# Fitting a minibinder to repressor protein CI

This site on repressor protein CI posed a mixed chemical problem. Nonpolar helical surfaces, edged with lysine and arginine, flanked an acidic loop, so a binder had to cover hydrocarbon while accommodating charges of both signs.

Target sequence: MTMGEYIKQLRTEREWSQDELGKKVGVNRAAVQKWEKGSVENIKRTTIKKLSDVFGVSPCDLMKWDEEPEQTDPINLIKEKYGSDTYELIALFSKLNEKGKSKILEELSDMVQLQKYTEPVKRDAQKMA

Starting minibinder, 89 residues: SLKEIKSLLKEVLDLSEKAKNDEEIEKIIKKLPKKIKEEMREELDYLFENDGTDEEFEILAYYRAFLYSFAKDYSDLNYELLKFFVENN

A model of the two together, with the target as the first chain:
């Protein structure tokens, strides 16, 4: 059962119209209709909390959070939050045995002690380009 | 709490690193992820009740994504991805 189907079930069990539910949680009938057809990804957290309160079910149960298959790709999350260079570093590191990992960590530790590898890029370099 | 979830994820990572074979990893994956999933459910409900920040919801969602990916496929890559995220959040 999807979140939208669950909202419809909870609403119809209480004999509420979509308009009545919308008034209870501060949205119009069209928004409720969209939810019940499966367009639930953009529901504000404050609205989810109001739905939870109005129906007397926890947010996790309302959202069917435990029943949704995980669709977020961890690789894309790392790339988006930390950059593609960070992902590539992790991927290469994961291919190394313990000896290789220790060697790379030692080399990186040495490099971060050198100002030429840690100093900010100077604005004068931008003017010369 | 997110701290308790992080601590449980660190335990999964530590036990997985010390595992001698796939059978030991399978036991870790079957037992600890259930407890972590329960903690994540409680944390989601807590964040809604207590006006959790966007960052807190994001970290929880990412912990869930990385754990499920590792539990589905415990490759060296997925281990290092989970470890990286846990250590930085």
């Amino acid at each position: 059962m999807t979140m939208g189907e669950y909202i419809k079930q909870l609403r119809t069990e209480r004999e509420w119209s979509q308009d009545e539910l919308g008034k209870k949680v501060g949205v119009n009938r069209a928004a409720v209709q969209k939810w019940e057809k499966g367009s639930v990804e953009n529901i504000k957290r404050t609205t989810i909390k109001k739905l939870s309160d109005v129906f007397g079910v926890s947010p996790c149960d309302l959202m069917k959070w435990d029943e949704e298959p995980e669709q977020t790709d961890p690789i894309n999350l790392i790339k988006e939050k930390y950059g593609s260079d960070t992902y590539e570093l992790i991927a290469l590191f994961s291919k190394l045995n313990e000896k290789g990992k220790s060697k790379i960590l030692e080399e990186l530790s040495d490099m971060v002690q050198l100002q030429k590898y840690t100093e900010p890029v100077k604005r004068d370099a931008q003017k010369m380009a | 709490s997110l701290k308790e979830i992080k601590s449980l994820l660190k335990e999964v990572l530590d036990l997985s690193e010390k595992a001698k074979n796939d059978e030991e990893i399978e036991k870790i994956i079957k037992k600890l992820p259930k407890k972590i999933k329960e903690e994540m459910r409680e944390e989601l409900d807590y964040l809604f009740e207590n006006d959790g920040t966007d960052e807190e919801f994001e970290i929880l969602a990412y912990y869930r994504a990385f754990l499920y990916s590792f539990a589905k496929d415990y490759s060296d890559l997925n281990y290092e991805l989970l470890k990286f995220f846990v250590e930085n959040n």

Every structure and effect on binding described here was computed rather than measured. Each trial made replacements in the binder and was compared with the current lead, the best design up to that point. Replacements were carried forward only where stated.

## The aromatic contacts

In trial 1, p.Phe85Tyr was predicted to improve binding and was kept. Both rings, on binder helix 4, lay against target Lys81 and Tyr82. A hydroxyl may suit those partly polar neighbours, but no new contact explained the gain.

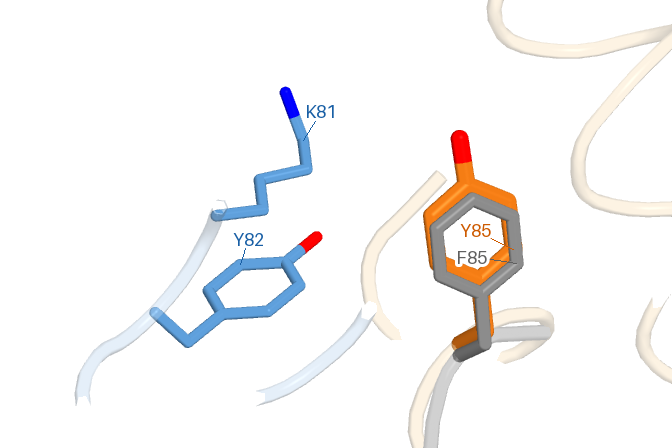
The p.Phe85Tyr site, with the old side chain gray, the new one orange, and target Lys81 and Tyr82 blue. In every panel, a dashed line is a polar contact in that particular model; a bond that most other predictions lack is treated as absent in the text.

Trial 2 combined p.Pro33Lys, p.Phe48Tyr, p.Phe66Leu and p.Asp76Asn, was superior by the score, and became the current lead. On helix 2, Lys33 gained a salt bridge to target Glu68, while Tyr48 preserved the packing against target Arg45, Ile48, Pro59 and Met63. Leu66 lost target Ile78, and Asn76 stayed against target Ser94. The new charge pair plausibly helped, although no replacement was tested alone.

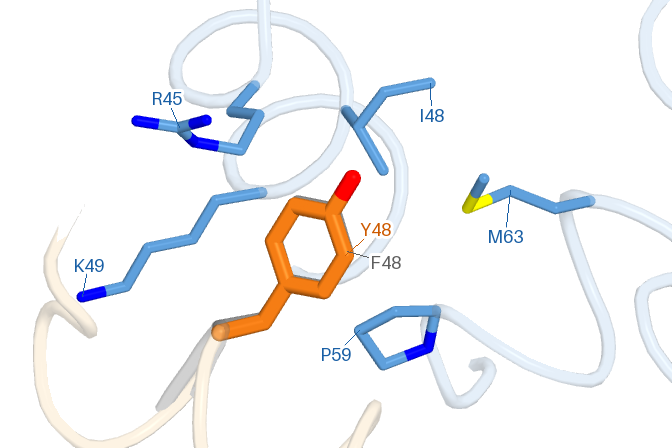
The p.Phe48Tyr site among target Arg45, Ile48, Pro59 and Met63.

With p.Tyr48Met, p.Glu58Lys and p.Asn78Ile in trial 3, the modelled interaction became far weaker. Met48 no longer reached target Met63, and reversing the charge at binder position 58 broke a salt bridge to target Lys81. New packing between Ile78 and target Pro74 apparently could not compensate.

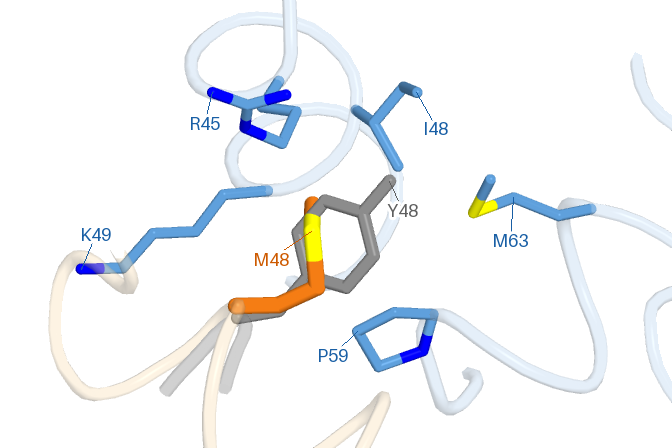
The p.Tyr48Met site with target Ile48, Lys49, Pro59 and Met63.

Trial 4, comprising p.Asp45Glu, p.Thr53Ser and p.Tyr68Phe, was comparable by the score. Glu45 kept the hydrogen bond to the backbone of target Cys60 and added one to target Ser58. Ser53 gave up only a marginal contact, and Phe68 still covered target Glu68 and Pro69, suggesting that the tyrosine hydroxyl was dispensable.

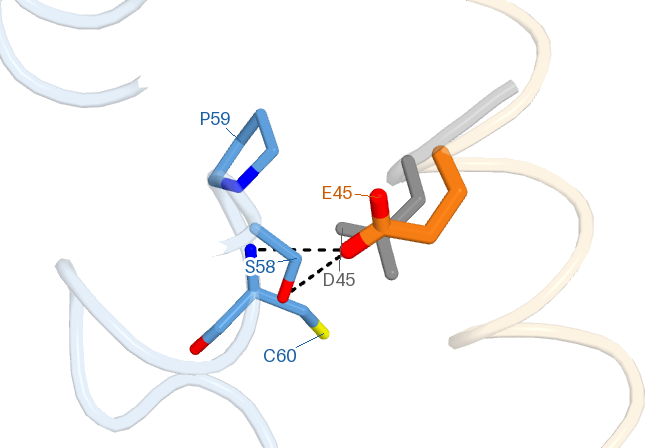
The p.Asp45Glu site beside target Ser58, Pro59 and Cys60.

Trial 5 introduced p.Glu58Met, p.Lys72Glu, p.Phe84Leu and p.Asn89Phe, and was expected to give a far weaker binder. Phe84 had rested on target Tyr82, Thr86 and Ile90, whereas the smaller leucine found no lasting partner. The other replacements removed the salt bridge to target Lys81 and hydrogen bonds to target Pro69 and Tyr82, so the cost may have been shared.

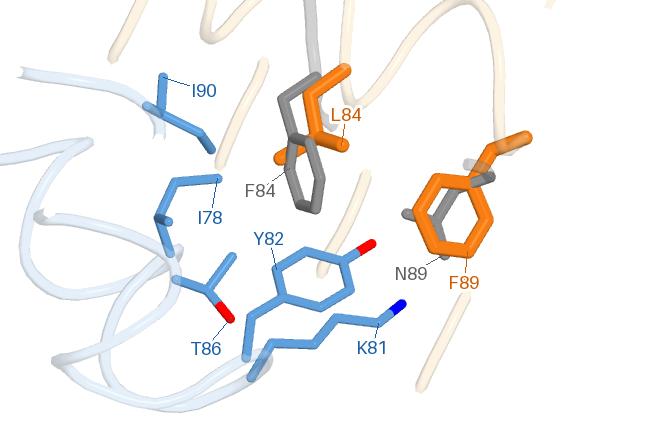
The p.Phe84Leu and p.Asn89Phe sites with target Tyr82, Thr86 and Ile90.

## The acidic loop and its flanks

In trial 6, p.Ala65Ile left predicted binding essentially unchanged. On helix 3, isoleucine settled against target Thr72 and Leu77, which alanine had only grazed. That extra packing alone seemed to be worth little.

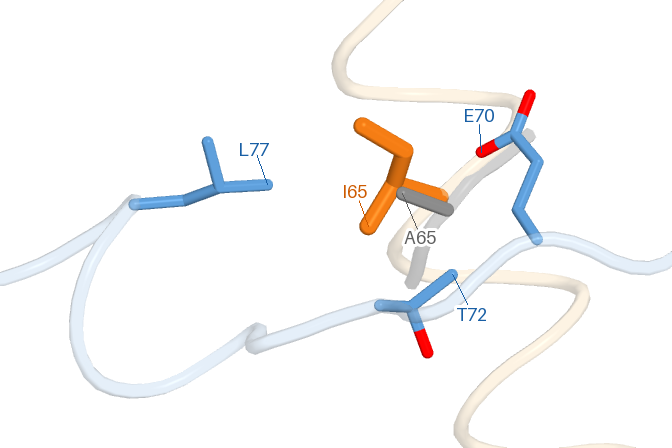
The p.Ala65Ile site near target Glu70, Thr72 and Leu77.

Trial 7 made p.Tyr48Phe, p.Ala65Val, p.Ser69Ala and p.Tyr85Phe, and was about level by the score. Both phenylalanines retained the tyrosines' packing, Val65 met target Thr72 and Leu77, and Ala69 lost the hydrogen bond to target Thr72. The rings probably mattered more than their hydroxyls, with the earlier benefit of Tyr85 perhaps masked by the accompanying changes.

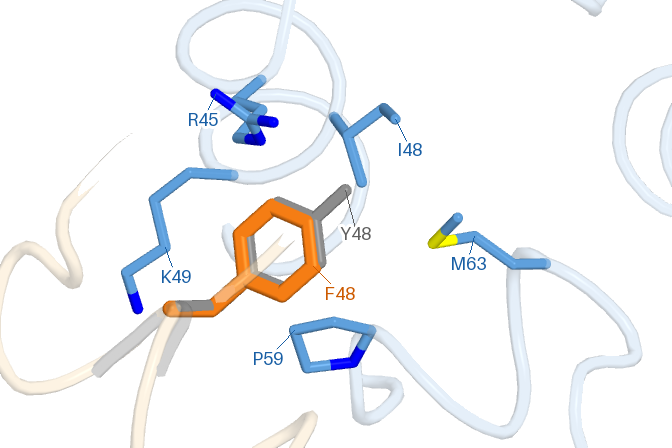
The p.Tyr48Phe site among target Arg45, Ile48, Pro59 and Met63.

In trial 8, p.Arg41Tyr, p.Arg64Val and p.Asn78Gly were predicted to impair binding. Tyr41 formed hydrogen bonds but surrendered salt bridges to target Asp61 and Asp66. Val64 still touched target Trp65, yet lost arginine's hydrogen bonds to the backbone of target Trp65 and Glu67. Gly78 shed only a glancing contact, so this acidic stretch appeared to prefer long, positively charged donors.

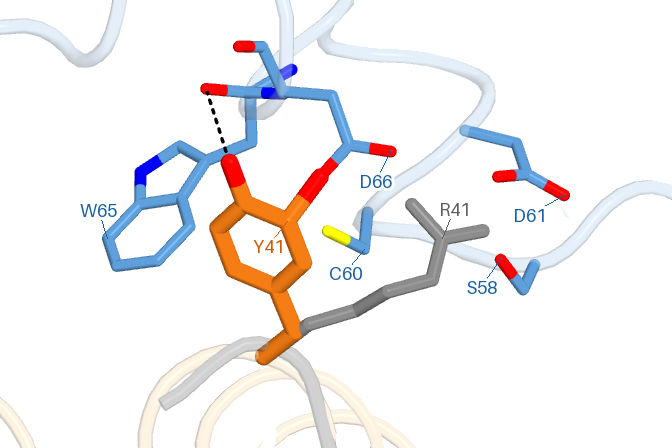
The p.Arg41Tyr site with target Cys60, Asp61, Trp65 and Asp66.

Trial 9, with p.Asp54Ser, p.Arg64Met and p.Lys72Pro, was inferior by the score. Ser54 reduced a salt bridge with target Arg45 to a hydrogen bond. Met64 kept its packing against target Trp65, but neither it nor Pro72 could donate hydrogen bonds to the loop backbone, again suggesting that packing was insufficient there.

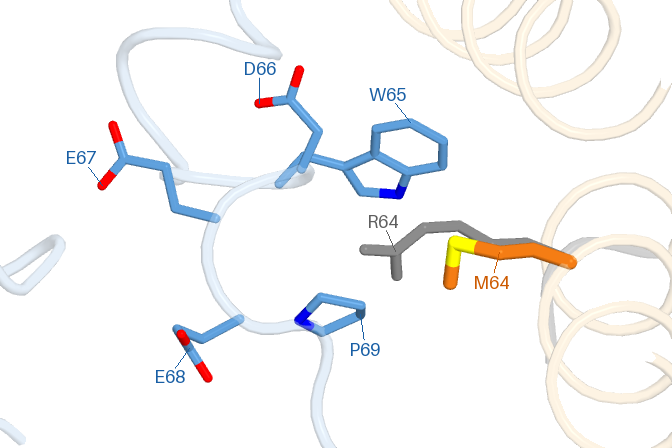
The p.Arg64Met site beside target residues Trp65 through Pro69.

After p.Lys72Val, p.Asn76Arg and p.Phe84Met in trial 10, the modelled interaction was much weaker. Val72 lost the backbone hydrogen bond to target Pro69, and Arg76 brought positive charge near target Lys101. Met84 traded target Thr86 for Ile78, putting a flexible chain where a flat ring had been. Any of these could have contributed.

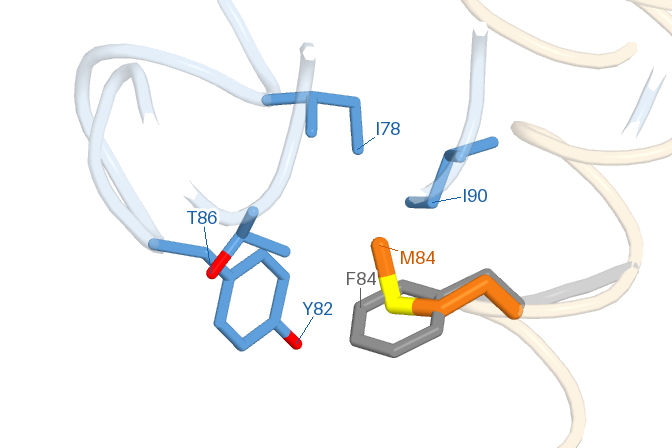
The p.Phe84Met site among target Ile78, Tyr82, Thr86 and Ile90.

Trial 11 brought p.Asp45Glu, p.Tyr48Lys, p.Glu58Asp and p.Ala65Gln, and was far inferior by the score. Lys48 reached target Ser52 and Asp53 but abandoned most of the ring's packing, and the shorter Asp58 lost target Lys81. These seemed the likelier causes, since Glu45 had been tolerated earlier (though here it lost target Cys60) and Gln65 added packing.

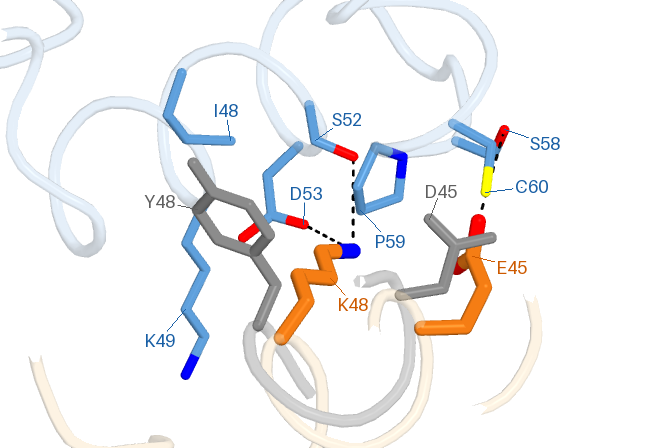
The p.Tyr48Lys and p.Asp45Glu sites with target Ser52, Asp53, Ser58 and Pro59.

## The helical face around target Tyr87

In trial 12, p.Tyr62Asp, p.Ala65Ile and p.Leu77Glu strengthened the modelled interaction, and all entered the current lead. Glu77 exchanged packing against target Ile75 and Ala91 for a hydrogen bond to target Tyr87, a natural partner for a carboxylate. Asp62 retained only its packing against target Leu77, which Ile65 also covered. Because Ile65 alone had been neutral, the gain presumably needed at least one of its companions.

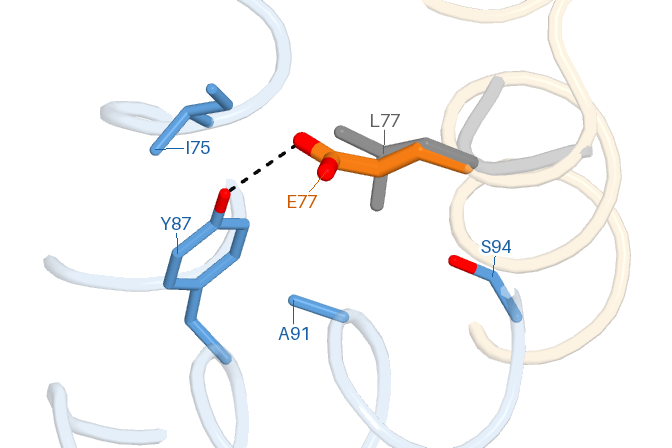
The p.Leu77Glu site near target Ile75, Tyr87 and Ala91.

Trial 13 combined p.Lys37Tyr, p.Leu81Ala and p.Asn88Ser, and was predicted to impair binding severely. Leu81 had nestled among target Pro74, Ile75, Ile78, Tyr87 and Ile90, a pocket that alanine scarcely reached. Tyr37 also lost a backbone hydrogen bond to target Asp66, while Ser88 remained peripheral.

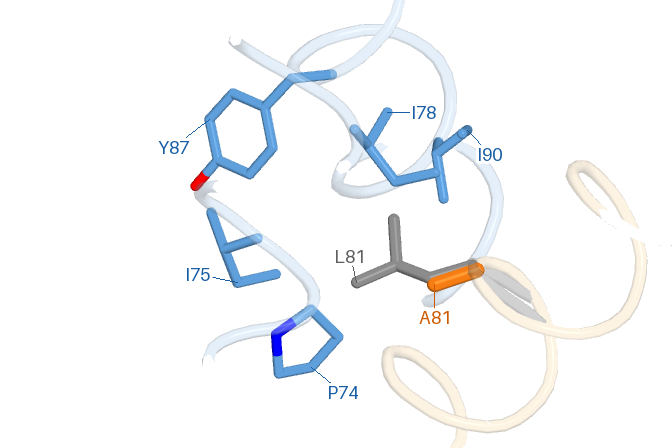
The p.Leu81Ala site among target Pro74, Ile75, Ile78, Tyr87 and Ile90.

In trial 14, p.Leu81Val alone was expected to make a weaker binder. Valine, still nonpolar but shorter, held on to just target Ile78. This isolated the position and suggested that the pocket required leucine's reach.

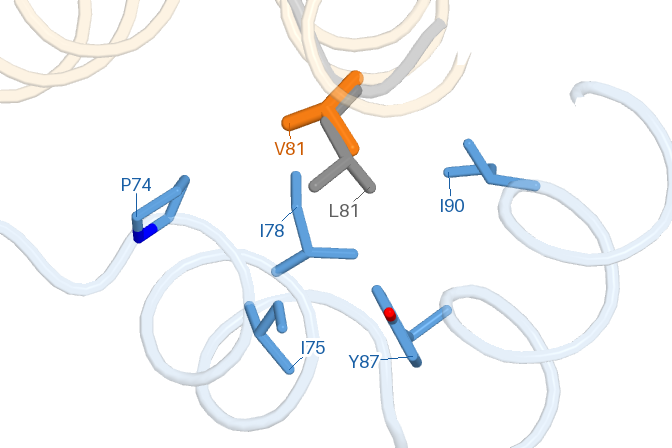
The p.Leu81Val site with target Pro74, Ile78, Tyr87 and Ile90.

## Binder helix 2 and the contacts around target Lys81

Trial 15, p.Lys33Tyr, made no appreciable difference to predicted binding. The salt bridge to target Glu68 became a hydrogen bond, so a positive charge seemed optional here.

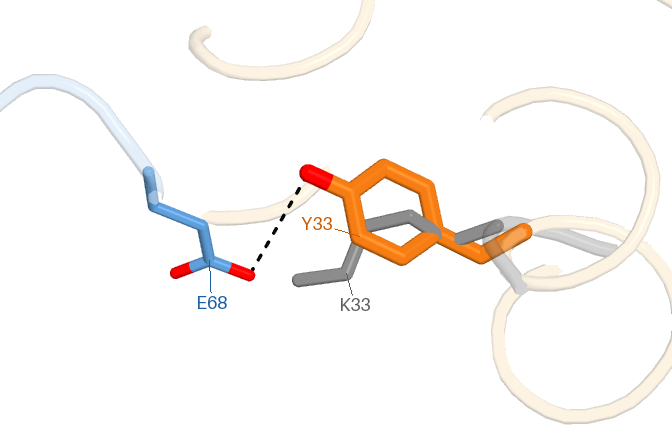
The p.Lys33Tyr site beside target Glu68.

With p.Lys37Tyr, p.Tyr48Lys, p.Phe57Met and p.Asn89Arg, trial 16 was markedly inferior by the score. Lys48 again swapped broad packing for polar contacts, and Tyr37 lost the bond to target Asp66. Arg89 replaced hydrogen bonds to target Lys81 and Tyr82 with probable repulsion from that lysine. Met57 stayed against target Arg45.

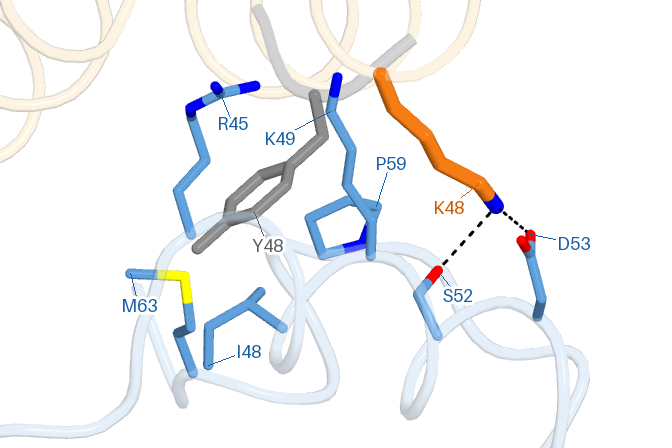
The p.Tyr48Lys site with target Lys49, Ser52, Asp53 and Pro59.

In trial 17, p.Asp45Gly, p.Tyr48His, p.Arg64Tyr and p.Asn88Pro greatly weakened the modelled interaction. Gly45 lost hydrogen bonds to target Ser58 and Cys60, the smaller His48 ring missed target Arg45 and Met63, and Tyr64 dropped the backbone bond to target Trp65. Glycine and proline may also have destabilized their helices.

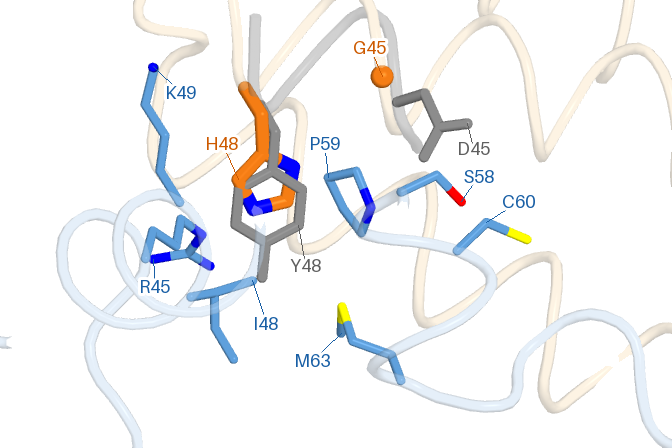
The p.Tyr48His and p.Asp45Gly sites near target Ile48, Ser58, Pro59 and Cys60.

Trial 18 made p.Lys37Asn, p.Glu58Ala, p.Phe84Ile and p.Asn88Phe, and was expected to yield a weaker binder. Asn37 and Ala58 lost their polar links to target Asp66 and Lys81, and Ile84 kept only target Ile90. Phe88 picked up target Tyr82, apparently without making up the difference.

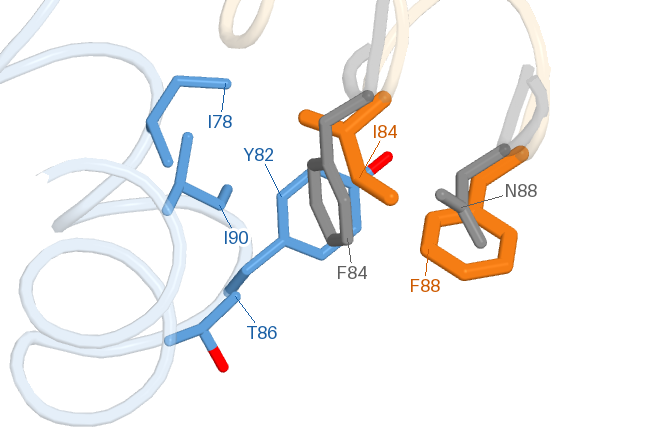
The p.Phe84Ile and p.Asn88Phe sites with target Tyr82, Thr86 and Ile90.

In trial 19, p.Asp45Leu, p.Glu58Tyr, p.Asp62Asn and p.Tyr85Phe were predicted to impair binding. Every new side chain packed against the target, but Leu45 forfeited aspartate's hydrogen bonds, and target Lys81 lost its polar links to binder positions 58, 85 and 89. Nonpolar contact seemed a poor substitute.

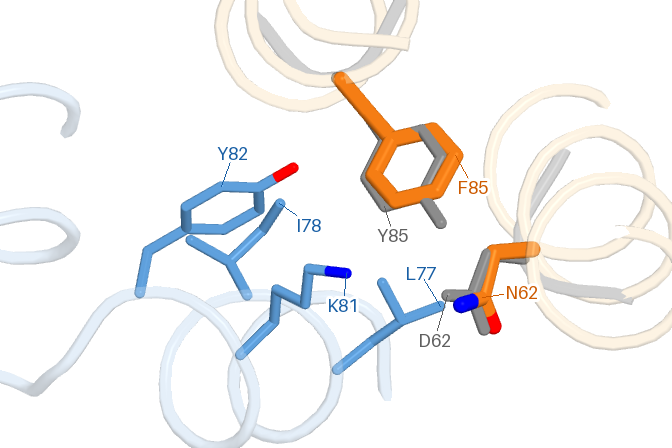
The p.Tyr85Phe and p.Asp62Asn sites beside target Leu77, Lys81 and Tyr82.

## The whole interface

The best design came from trial 12, included the replacements of trials 1 and 2, and was far superior to the start by the score, with a confidently predicted interface.

Final sequence: SLKEIKSLLKEVLDLSEKAKNDEEIEKIIKKLKKKIKEEMREELDYLYENDGTDEEFEILADYRILLYSFAKDYSNENYELLKFYVENN

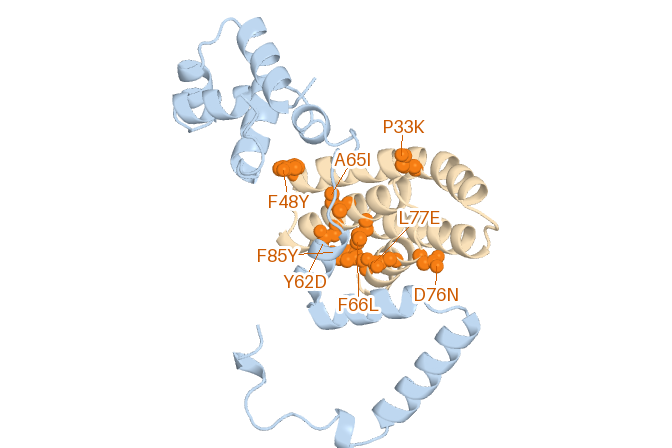
The final complex, with the target pale blue, the binder pale orange, and side chains differing from the start as orange spheres.

The predictions favored substantial nonpolar anchors on the binder: tyrosine or phenylalanine at 48 against target Ile48, Pro59 and Met63, leucine at 81 in the pocket around target Ile78, and phenylalanine at 84 against target Tyr82 and Ile90. Of these, only Leu81 was tested alone.

Around the anchors, they favored matched polar groups: Arg41 and Arg64 facing the acidic loop, a carboxylate at 45 beside target Ser58 and Cys60, and Glu58, Tyr85 and Asn89 around target Lys81. Asp62 and Glu77 belonged to a favorable combination, while binder positions 33 and 65 tolerated some variety. The changes to avoid, by these predictions, were shrinking or charging an anchor, placing positive charge near target Lys81 or Lys101, and trading the main salt bridges and backbone hydrogen bonds for packing alone.